Target, a DUF559 domain-containing protein from Microbacteriaceae: METRLRLHLRDARLPEPQVNAPIEDLYGEFVALGDLVYPEHRVVVEYDGGHHRTIEDQYNRDIDREYKIRSVGWELIRLNKSHLRNRAAVAKARVAAALDARACK

Starting binder, a nanobody numbered sequentially along its chain: EVQLVESGGGLVQPGGSLRLSCTASGMISSVNVMGWYRQAPGNQRELAATITNGGRAYYADSVKGRFTISRDKNTVYLQMNSLKPEDTAVYYCHLDQRPPYYPFEQYWGQGTQVTVSS

Modelled complex:
Amino acid sequence: METRLRLHLRDARLPEPQVNAPIEDLYGEFVALGDLVYPEHRVVVEYDGGHHRTIEDQYNRDIDREYKIRSVGWELIRLNKSHLRNRAAVAKARVAAALDARACK
Amino acid sequence: EVQLVESGGGLVQPGGSLRLSCTASGMISSVNVMGWYRQAPGNQRELAATITNGGRAYYADSVKGRFTISRDKNTVYLQMNSLKPEDTAVYYCHLDQRPPYYPFEQYWGQGTQVTVSS
């Protein structure tokens, strides 16, 4: 439920992310599409709904995708439904901590 | 290995105040969240307050306006004012951190009892 997640981040007064936006390396080359993207901080937030028709396919894509994104200097914050409990307090805090750690100019 | 050391619990009358503290030691990642959860008898553990390494604080509705979380490096404080019997619980210090290239990892203190009773 990436729409619910985006609304929670707004409720936390965090910056508005770009939705379904490209993740680029330092040279501007396309790396991946991200669910909720903060280009200036190089943070991407993704919701993992959990269920997949083939566990092996999901596992392989998740490993390769996460490695690729992180290898080019981005932080990937992957969240699931448990992180949305309690008005998404865990989700809010994790994204805020990642943004705070990357708030240099 | 990270260790969390808590202090400051106790017995207090309604309307009173307590200040909890917790220090995290060990390898602490730059992306981290510290905070306090609480658990009353028969209930699930619930968030009271969190604060990021950058100083952004988040509160449960039940404590907003009465509790203030603050942080100095790896030490977190919870100032609890206007305490009510409903605040009676074991309060657990919590660290949620993101090491480079690893998933988030969580650490819990052993808990400190807060009792609000006349």

All structures and binding effects here are model predictions, and none is an experimental finding.

## Design 1

Q: Characterise the predicted binding outcome of S30->N + V31->S + R56->G.

A: Impaired binding is predicted, so the starting binder remains the running best. In CDR1, S30 grazes the target's A101 and V31 rests against its helical A97 and A98. In CDR2, R56 lies against target L14 and forms a salt bridge with D100. The variant has no reliable pose. Losing both a nonpolar contact and a charge pair could explain that, though the swaps are not tested separately.

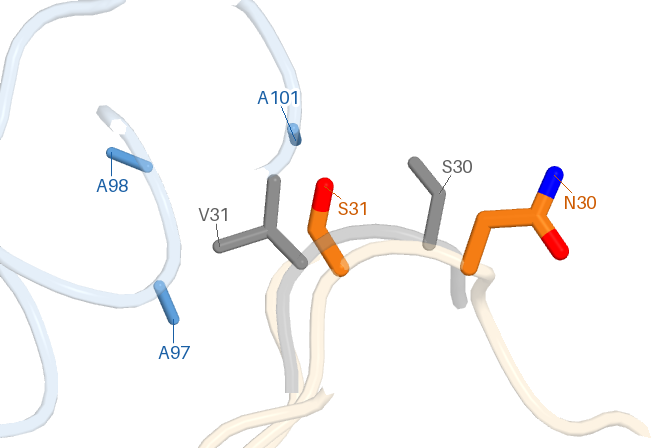
V31->S and S30->N laid onto the earlier pose near target A97, A98 and A101, with old side chains gray, new ones orange and target residues blue. These views use one predicted model apiece and draw its polar contacts as dashes; the text goes by what most predictions agree on, which may be fewer bonds.

## Design 2

Q: How would you describe the predicted impact of F104->I on binding?

A: Negative, most likely, and the swap is dropped. The CDR3 residue F104 lies against the target's strand residue I77 and helix residue R94. With isoleucine, the model cannot place the binder with confidence. Greasiness alone seems insufficient here: a short, branched side chain probably cannot cover the same surface as a flat ring.

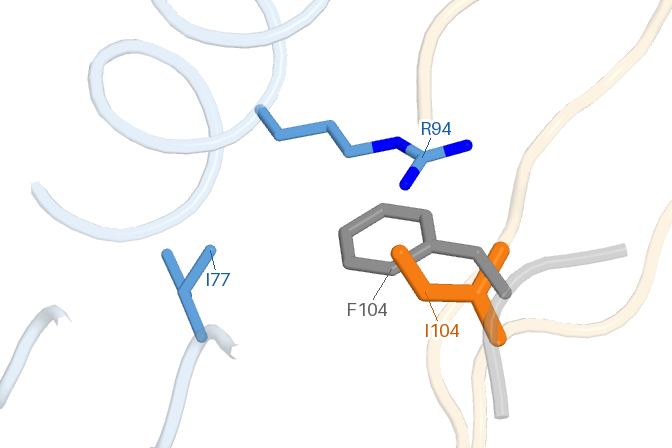
F104->I beside target I77 and R94.

## Design 3

Q: Is the V31->F + F104->W variant a predicted gain or loss for binding, in your view?

A: Seemingly a loss, so neither swap is kept. Both enlarge a binder side chain that already meets the target, V31 at A97 and A98, and F104 at I77 and R94. No dependable pose emerges. Crowding is a plausible cause, but it could arise at either site.

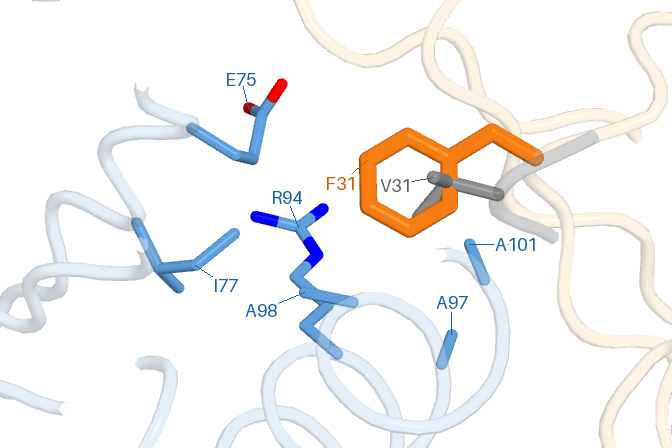
V31->F with target E75, I77, R94, A97, A98 and A101.

## Design 4

Q: Would you be able to tell me whether P103->D damages the modelled interface?

A: No, it likely benefits binding, and this becomes the running best. Neither proline nor aspartate at this CDR3 position holds a lasting contact with the target, so the contacts do not explain the gain. Removing proline's backbone constraint may let the loop settle more comfortably.

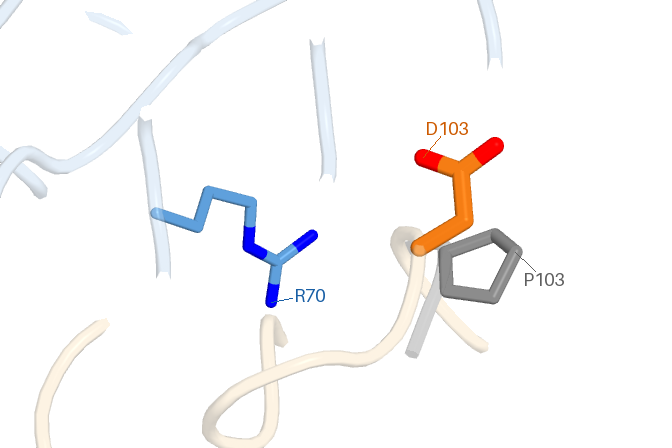
P103->D with target R70.

## Design 5

Q: Assuming the N53->R + Y58->P variant were built, would it be expected to beat the running best at binding the target?

A: Probably not; it would fall short, and it is set aside. In CDR2, Y58 covers target A12, K92 and A93, whereas proline reaches only A89. Binder N53 skims A97, D100 and A101, and arginine there finds no stable partner.

The binder's R56 trades its salt bridge with D100 for hydrogen bonds to the target backbone at A12 and R13, while the G54 backbone bonds to D100. These new bonds apparently do not make up for the lost ring and charge pair.

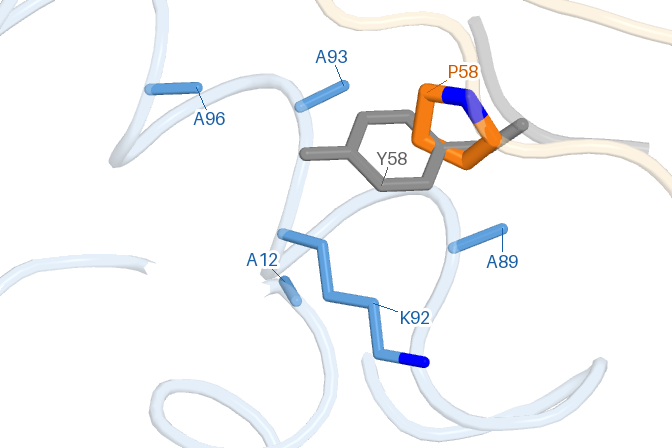
Y58->P with target A12, A89, K92, A93 and A96.

## Design 6

Q: I'm curious whether N53->S + D96->N + F104->W leaves the target bound more firmly in the model than the running best does.

A: No, far less firmly in the prediction, and all three swaps are discarded. The binder's N53 has only glancing contacts, but its CDR3 residues D96 and F104 both engage target R94, one by charge and one with its ring. Asparagine removes the charge and tryptophan enlarges the ring. The pose becomes uncertain, perhaps because both holds on R94 are disturbed at once.

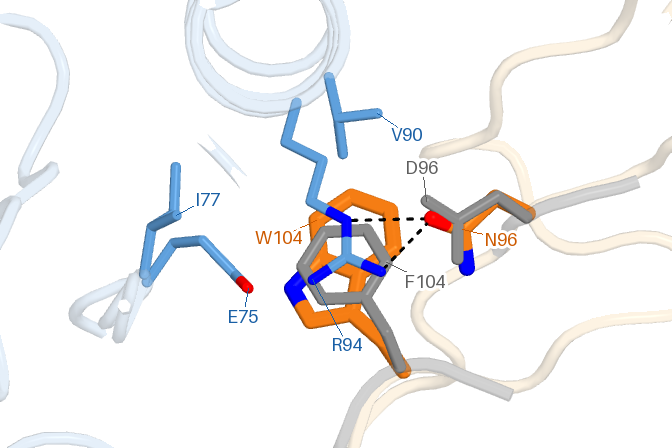
F104->W and D96->N with target E75, I77, V90 and R94.

## Design 7

Q: Characterise the predicted binding outcome of Y101->E + F104->L.

A: Severely impaired binding is predicted, and the running best stands. Binder Y101 only brushes target Y67, R70 and S71, while F104 sits against I77 and R94. The variant cannot be placed reliably. Leucine, like isoleucine, may be a poor substitute for the ring, although the new glutamate could share the blame.

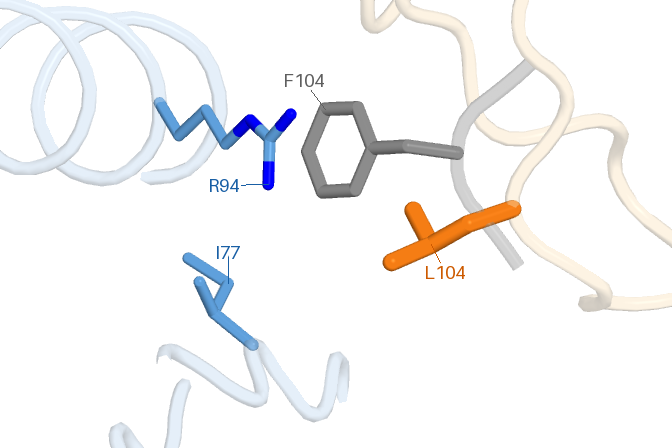
F104->L beside target I77 and R94.

## Design 8

Q: How would you describe the predicted impact of S30->R + Y58->F on binding?

A: Positive, most likely, and both swaps are carried forward. Where the binder's serine hardly reaches target A101, R30 lies against it and hydrogen-bonds to its backbone. F58 keeps tyrosine's contacts with target A12, K92 and A93 and adds A96. A long hydrogen-bond donor suits exposed backbone, and a ring without a hydroxyl suits an alanine-rich surface, so either swap may be responsible.

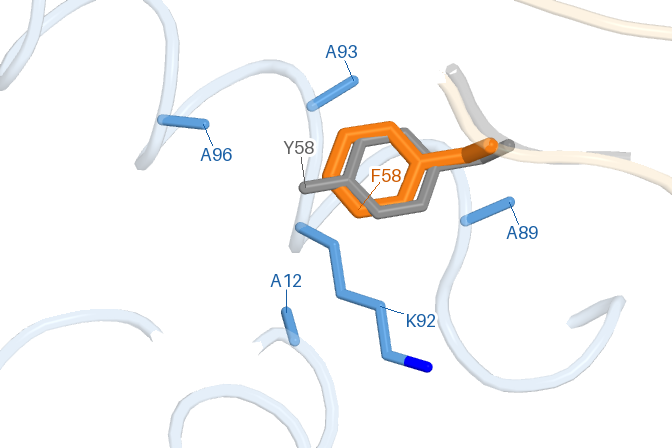
Y58->F with target A12, A89, K92, A93 and A96.

## Design 9

Q: Would you kindly tell me whether V31->I + V33->I is a predicted gain or loss for binding?

A: Seemingly a gain, giving a new running best. Each CDR1 side chain grows by one carbon. I31 keeps target A97 and A98 and now reaches E75 and A101, while I33 extends from A93 to R94 and A97. Alanines leave shallow spaces along a helix, and isoleucine plausibly fills them while keeping valine's branching next to the backbone.

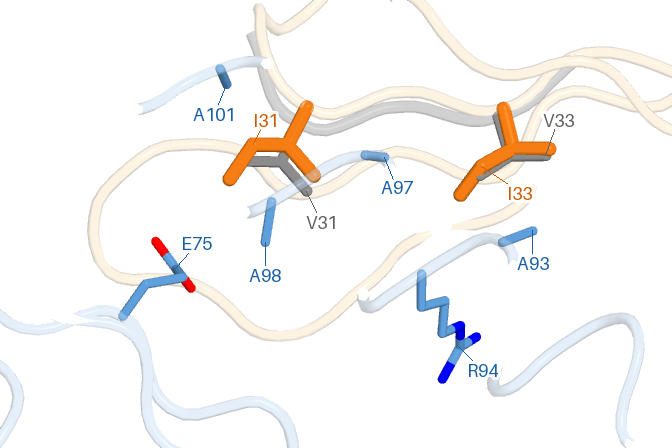
V31->I and V33->I with target E75, A93, R94, A97, A98 and A101.

## Design 10

Q: Does I33->L + Y101->R damage the modelled interface between this binder and the target?

A: Yes, binding likely suffers badly, and the pair is rejected. L33 meets the same target residues as isoleucine: A93, R94 and A97. Binder R101 loses tyrosine's faint touch on target R70.

Larger changes appear elsewhere. Binder R30 loses its bond to target A101, and I31 leaves E75 and A97, while framework Q44 bonds to target R85 and framework L47 meets A89 and V90. This suggests that the binder tilts away from its CDR1 contacts, though either swap could cause that.

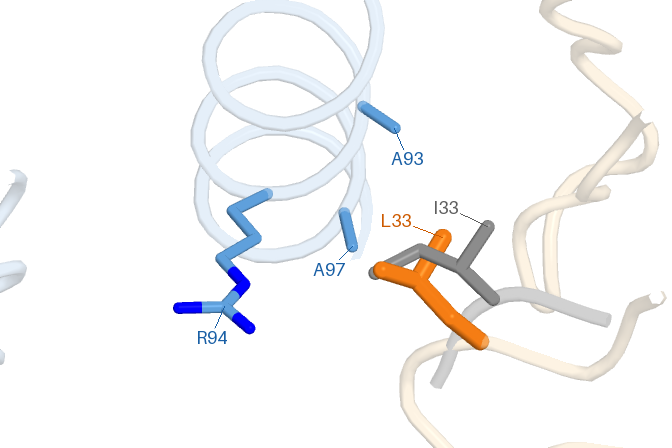
I33->L with target A93, R94 and A97.

## Design 11

Q: If built, would G54->R + Y102->G be predicted to bind the target better than the running best?

A: Most likely, yes, and it takes over as the running best. In CDR2, R54 rests against target D100, which glycine scarcely reaches. The charges are complementary, though no salt bridge appears. In CDR3, G102 keeps the backbone hydrogen bond to target R70, which evidently needs no tyrosine ring.

Binder R98 gains a salt bridge with target E66 and contact with R70, and F58 reaches A89, while T52 and N53 lose contact with A97. The benefit may come partly from this resettling.

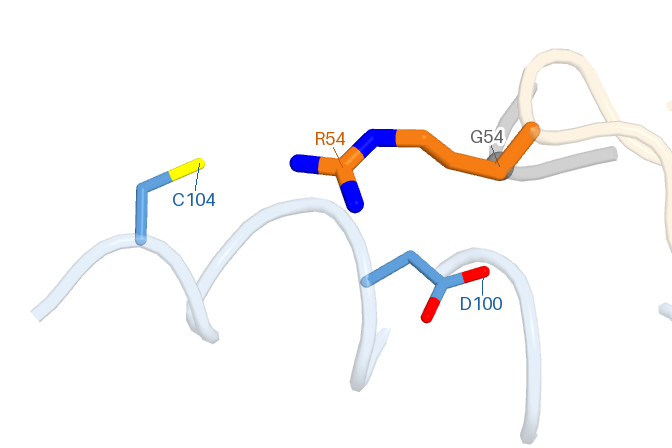
G54->R with target D100 and C104.

## Design 12

Q: I would appreciate your insight: does R54->K + Y101->N leave the target bound more firmly in the model than the running best does?

A: No, about as firmly by prediction, so the running best is retained. Lysine keeps a long, positive side chain against target D100, and asparagine brushes target R70 as lightly as tyrosine does. Binder R98 loses its close contact with R70 at no evident net cost. Both positions seem to allow some latitude.

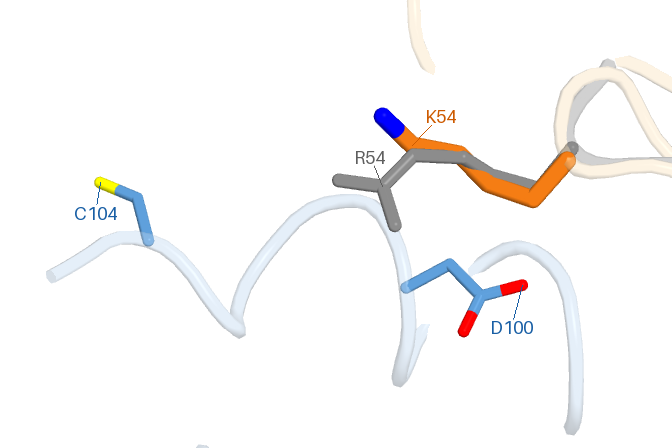
R54->K with target D100 and C104.

## Design 13

Q: Characterise the predicted binding outcome of T50->V + Y101->A + F104->Y.

A: Improved binding is predicted, and all three swaps join the running best. In CDR2, valine replaces threonine's hydroxyl with a methyl and settles against target A89 and A93, which were only grazed before. Alanine at binder position 101 remains marginal to the interface.

Y104 keeps a ring against target R94, shifts from I77 to R78 and hydrogen-bonds to the R78 backbone, a fitting partner for a hydroxyl. Binder D103 now forms a salt bridge with R78, although R98 comes near that like charge and I33 loses target A97. No swap can be credited alone.

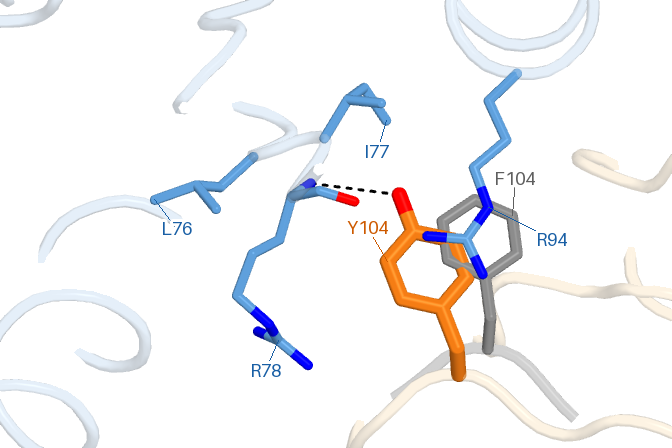
F104->Y with target L76, I77, R78 and R94.

## Design 14

Q: How would you describe the predicted impact of N32->R on binding?

A: Negative, most likely, so N32 stays. This CDR1 asparagine only skims target A97, whereas arginine forms a salt bridge with E75 and lies against A97 and A101. Binder N53, D61 and Y104 also gain contacts. However, neighbouring I31 loses target E75, A97 and A98. Arginine seems to displace a well-seated nonpolar residue, a cost that an exposed salt bridge may not repay.

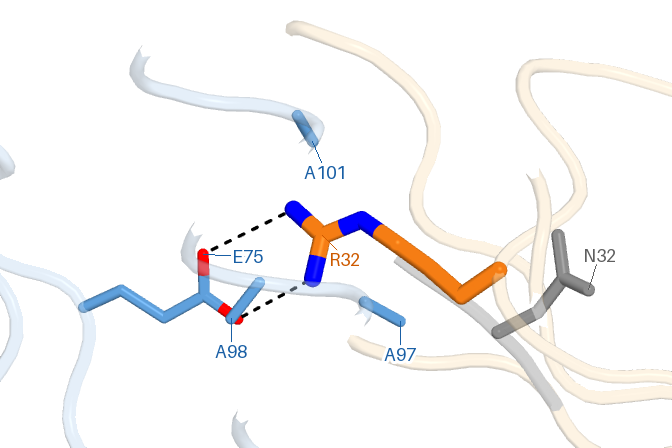
N32->R with target E75, A97, A98 and A101.

## Design 15

Q: In your view, is R54->K + F58->R a predicted gain or loss for binding?

A: Seemingly a heavy loss, with no trustworthy pose, and it is dropped. Lysine at binder position 54, by target D100, is tolerated in design 12, so suspicion falls on position 58. There phenylalanine covers target A12, A89, K92 and A93. Arginine would bring a positive charge onto a largely nonpolar patch, beside a lysine.

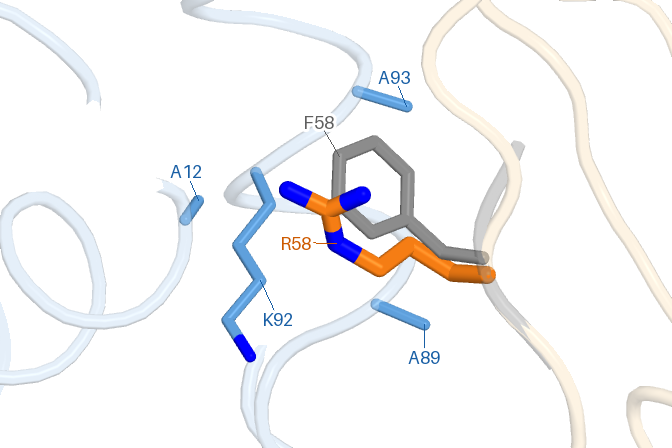
F58->R laid onto the earlier pose, with target A12, A89, K92 and A93.

## Design 16

Q: Could you tell me whether I33->M + R54->W damages the modelled interface?

A: Yes, binding likely suffers greatly, and neither swap is adopted. In the running best, I33 fits against target A93 and R94, and R54 against D100. Methionine gives up the compact branched shape, while tryptophan replaces a positive charge with bulk next to an acid. Either could explain why the model finds no convincing placement.

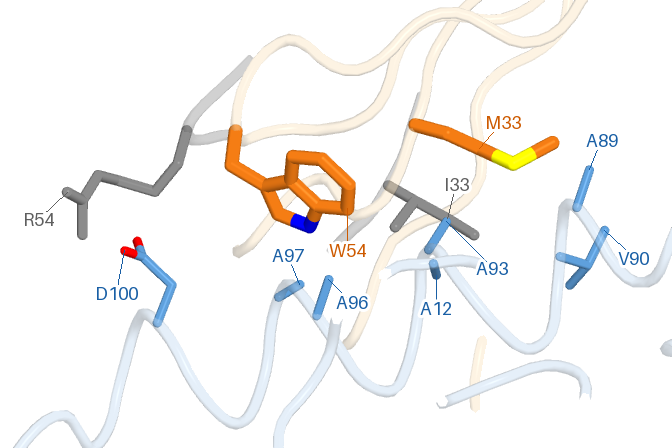
I33->M and R54->W with target residues including A93, A96, A97 and D100.

## Design 17

Q: Assuming R30->G + F58->W + D96->K were built, would it be expected to outbind the running best?

A: Probably not; it would fall far short, so the running best is unchanged. Glycine removes the side chain that bonds to the backbone of target A101. Tryptophan may overfill the patch around target A12, A89, K92 and A93. Lysine puts a like charge where binder D96 pairs with target R94. With the pose unresolved, their separate effects are unknown.

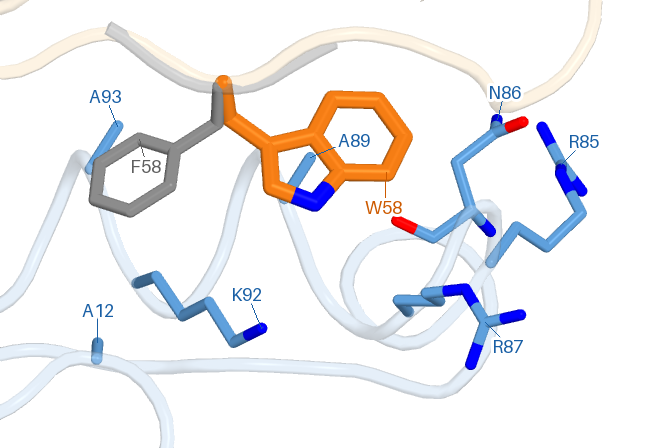
F58->W laid onto the earlier pose, with target residues including A12, A89, K92 and A93.

## Design 18

Q: I'm curious whether R56->D + R98->Q holds the target more firmly in the model than the running best does.

A: No, the predicted hold is less firm, and both arginines stay. D56 loses the salt bridge with target D100 and merely grazes A96, though binder R54 takes over the pairing.

In CDR3, Q98 keeps the hydrogen bond to the backbone of target L76 but loses the salt bridges with E66 and E75. The binder's P99, P100 and G102 also lose their backbone bonds to target R70. R98 may therefore help position the whole loop, despite sitting near the like charges of R70 and R78.

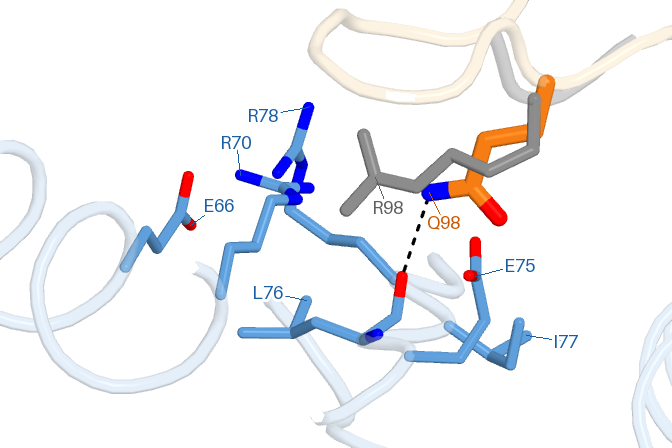
R98->Q with target E66, R70, E75, L76, I77 and R78.

## Design 19

Q: Characterise the predicted binding outcome of Y104->S.

A: Impaired binding is predicted, and tyrosine is kept. Y104 lies against target R78 and R94 and bonds to the R78 backbone, whereas serine makes no lasting contact. Framework D61 also loses its close fit against target R87. A hydroxyl seems of little use here without the ring that carries it to the target.

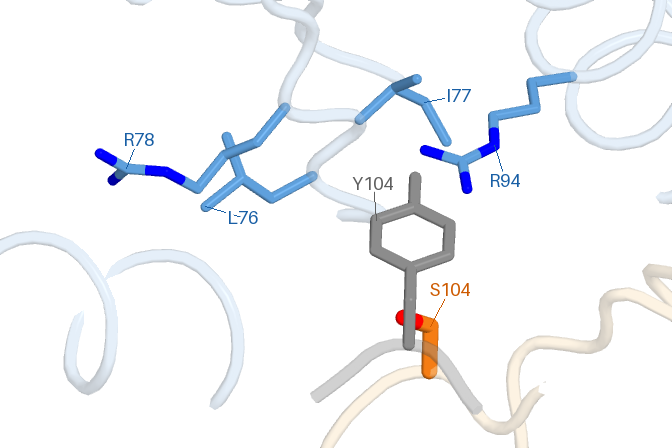
Y104->S with target L76, I77, R78 and R94.

## What the predictions favor

The overall best is design 13, which has a confidently modelled interface and is predicted to bind far better than the starting nanobody. It carries S30->R + V31->I + V33->I + T50->V + G54->R + Y58->F + Y101->A + Y102->G + P103->D + F104->Y.

Final sequence: EVQLVESGGGLVQPGGSLRLSCTASGMISRINIMGWYRQAPGNQRELAAVITNRGRAFYADSVKGRFTISRDKNTVYLQMNSLKPEDTAVYYCHLDQRPPAGDYEQYWGQGTQVTVSS

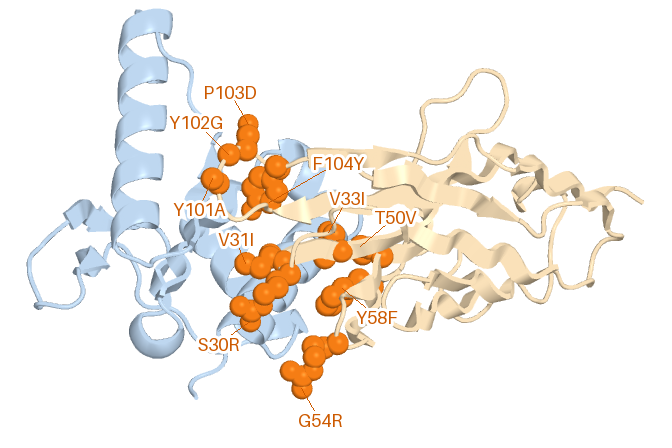
The final complex, with the target pale blue, the binder pale orange and the side chains that differ from the start as orange spheres.

Along the target's alanine-rich helix, from A89 to A101, the predictions favor close-fitting nonpolar side chains: isoleucine at binder positions 31 and 33, valine at 50 and phenylalanine at 58. At 104 they favor a single aromatic ring against target R94, with tyrosine also reaching the R78 backbone.

Around that core, they favor complementary polar groups. Binder R30 bonds to the backbone of target A101, R56 and a long positive residue at 54 face D100, D96 pairs with R94, R98 with E66 and E75, D103 with R78, and framework D61 with R87. The CDR3 backbone holds target R70, while the side chains at binder positions 101 and 102 can be small.

The predictions argue against losing the ring at 58 or 104, enlarging either to tryptophan, removing the paired charges, or adding a long side chain at 32 that displaces I31. Many of these preferences come from combined swaps, so the firmest are those tested alone: aspartate over proline at 103, asparagine over arginine at 32, and a ring over isoleucine or serine at 104.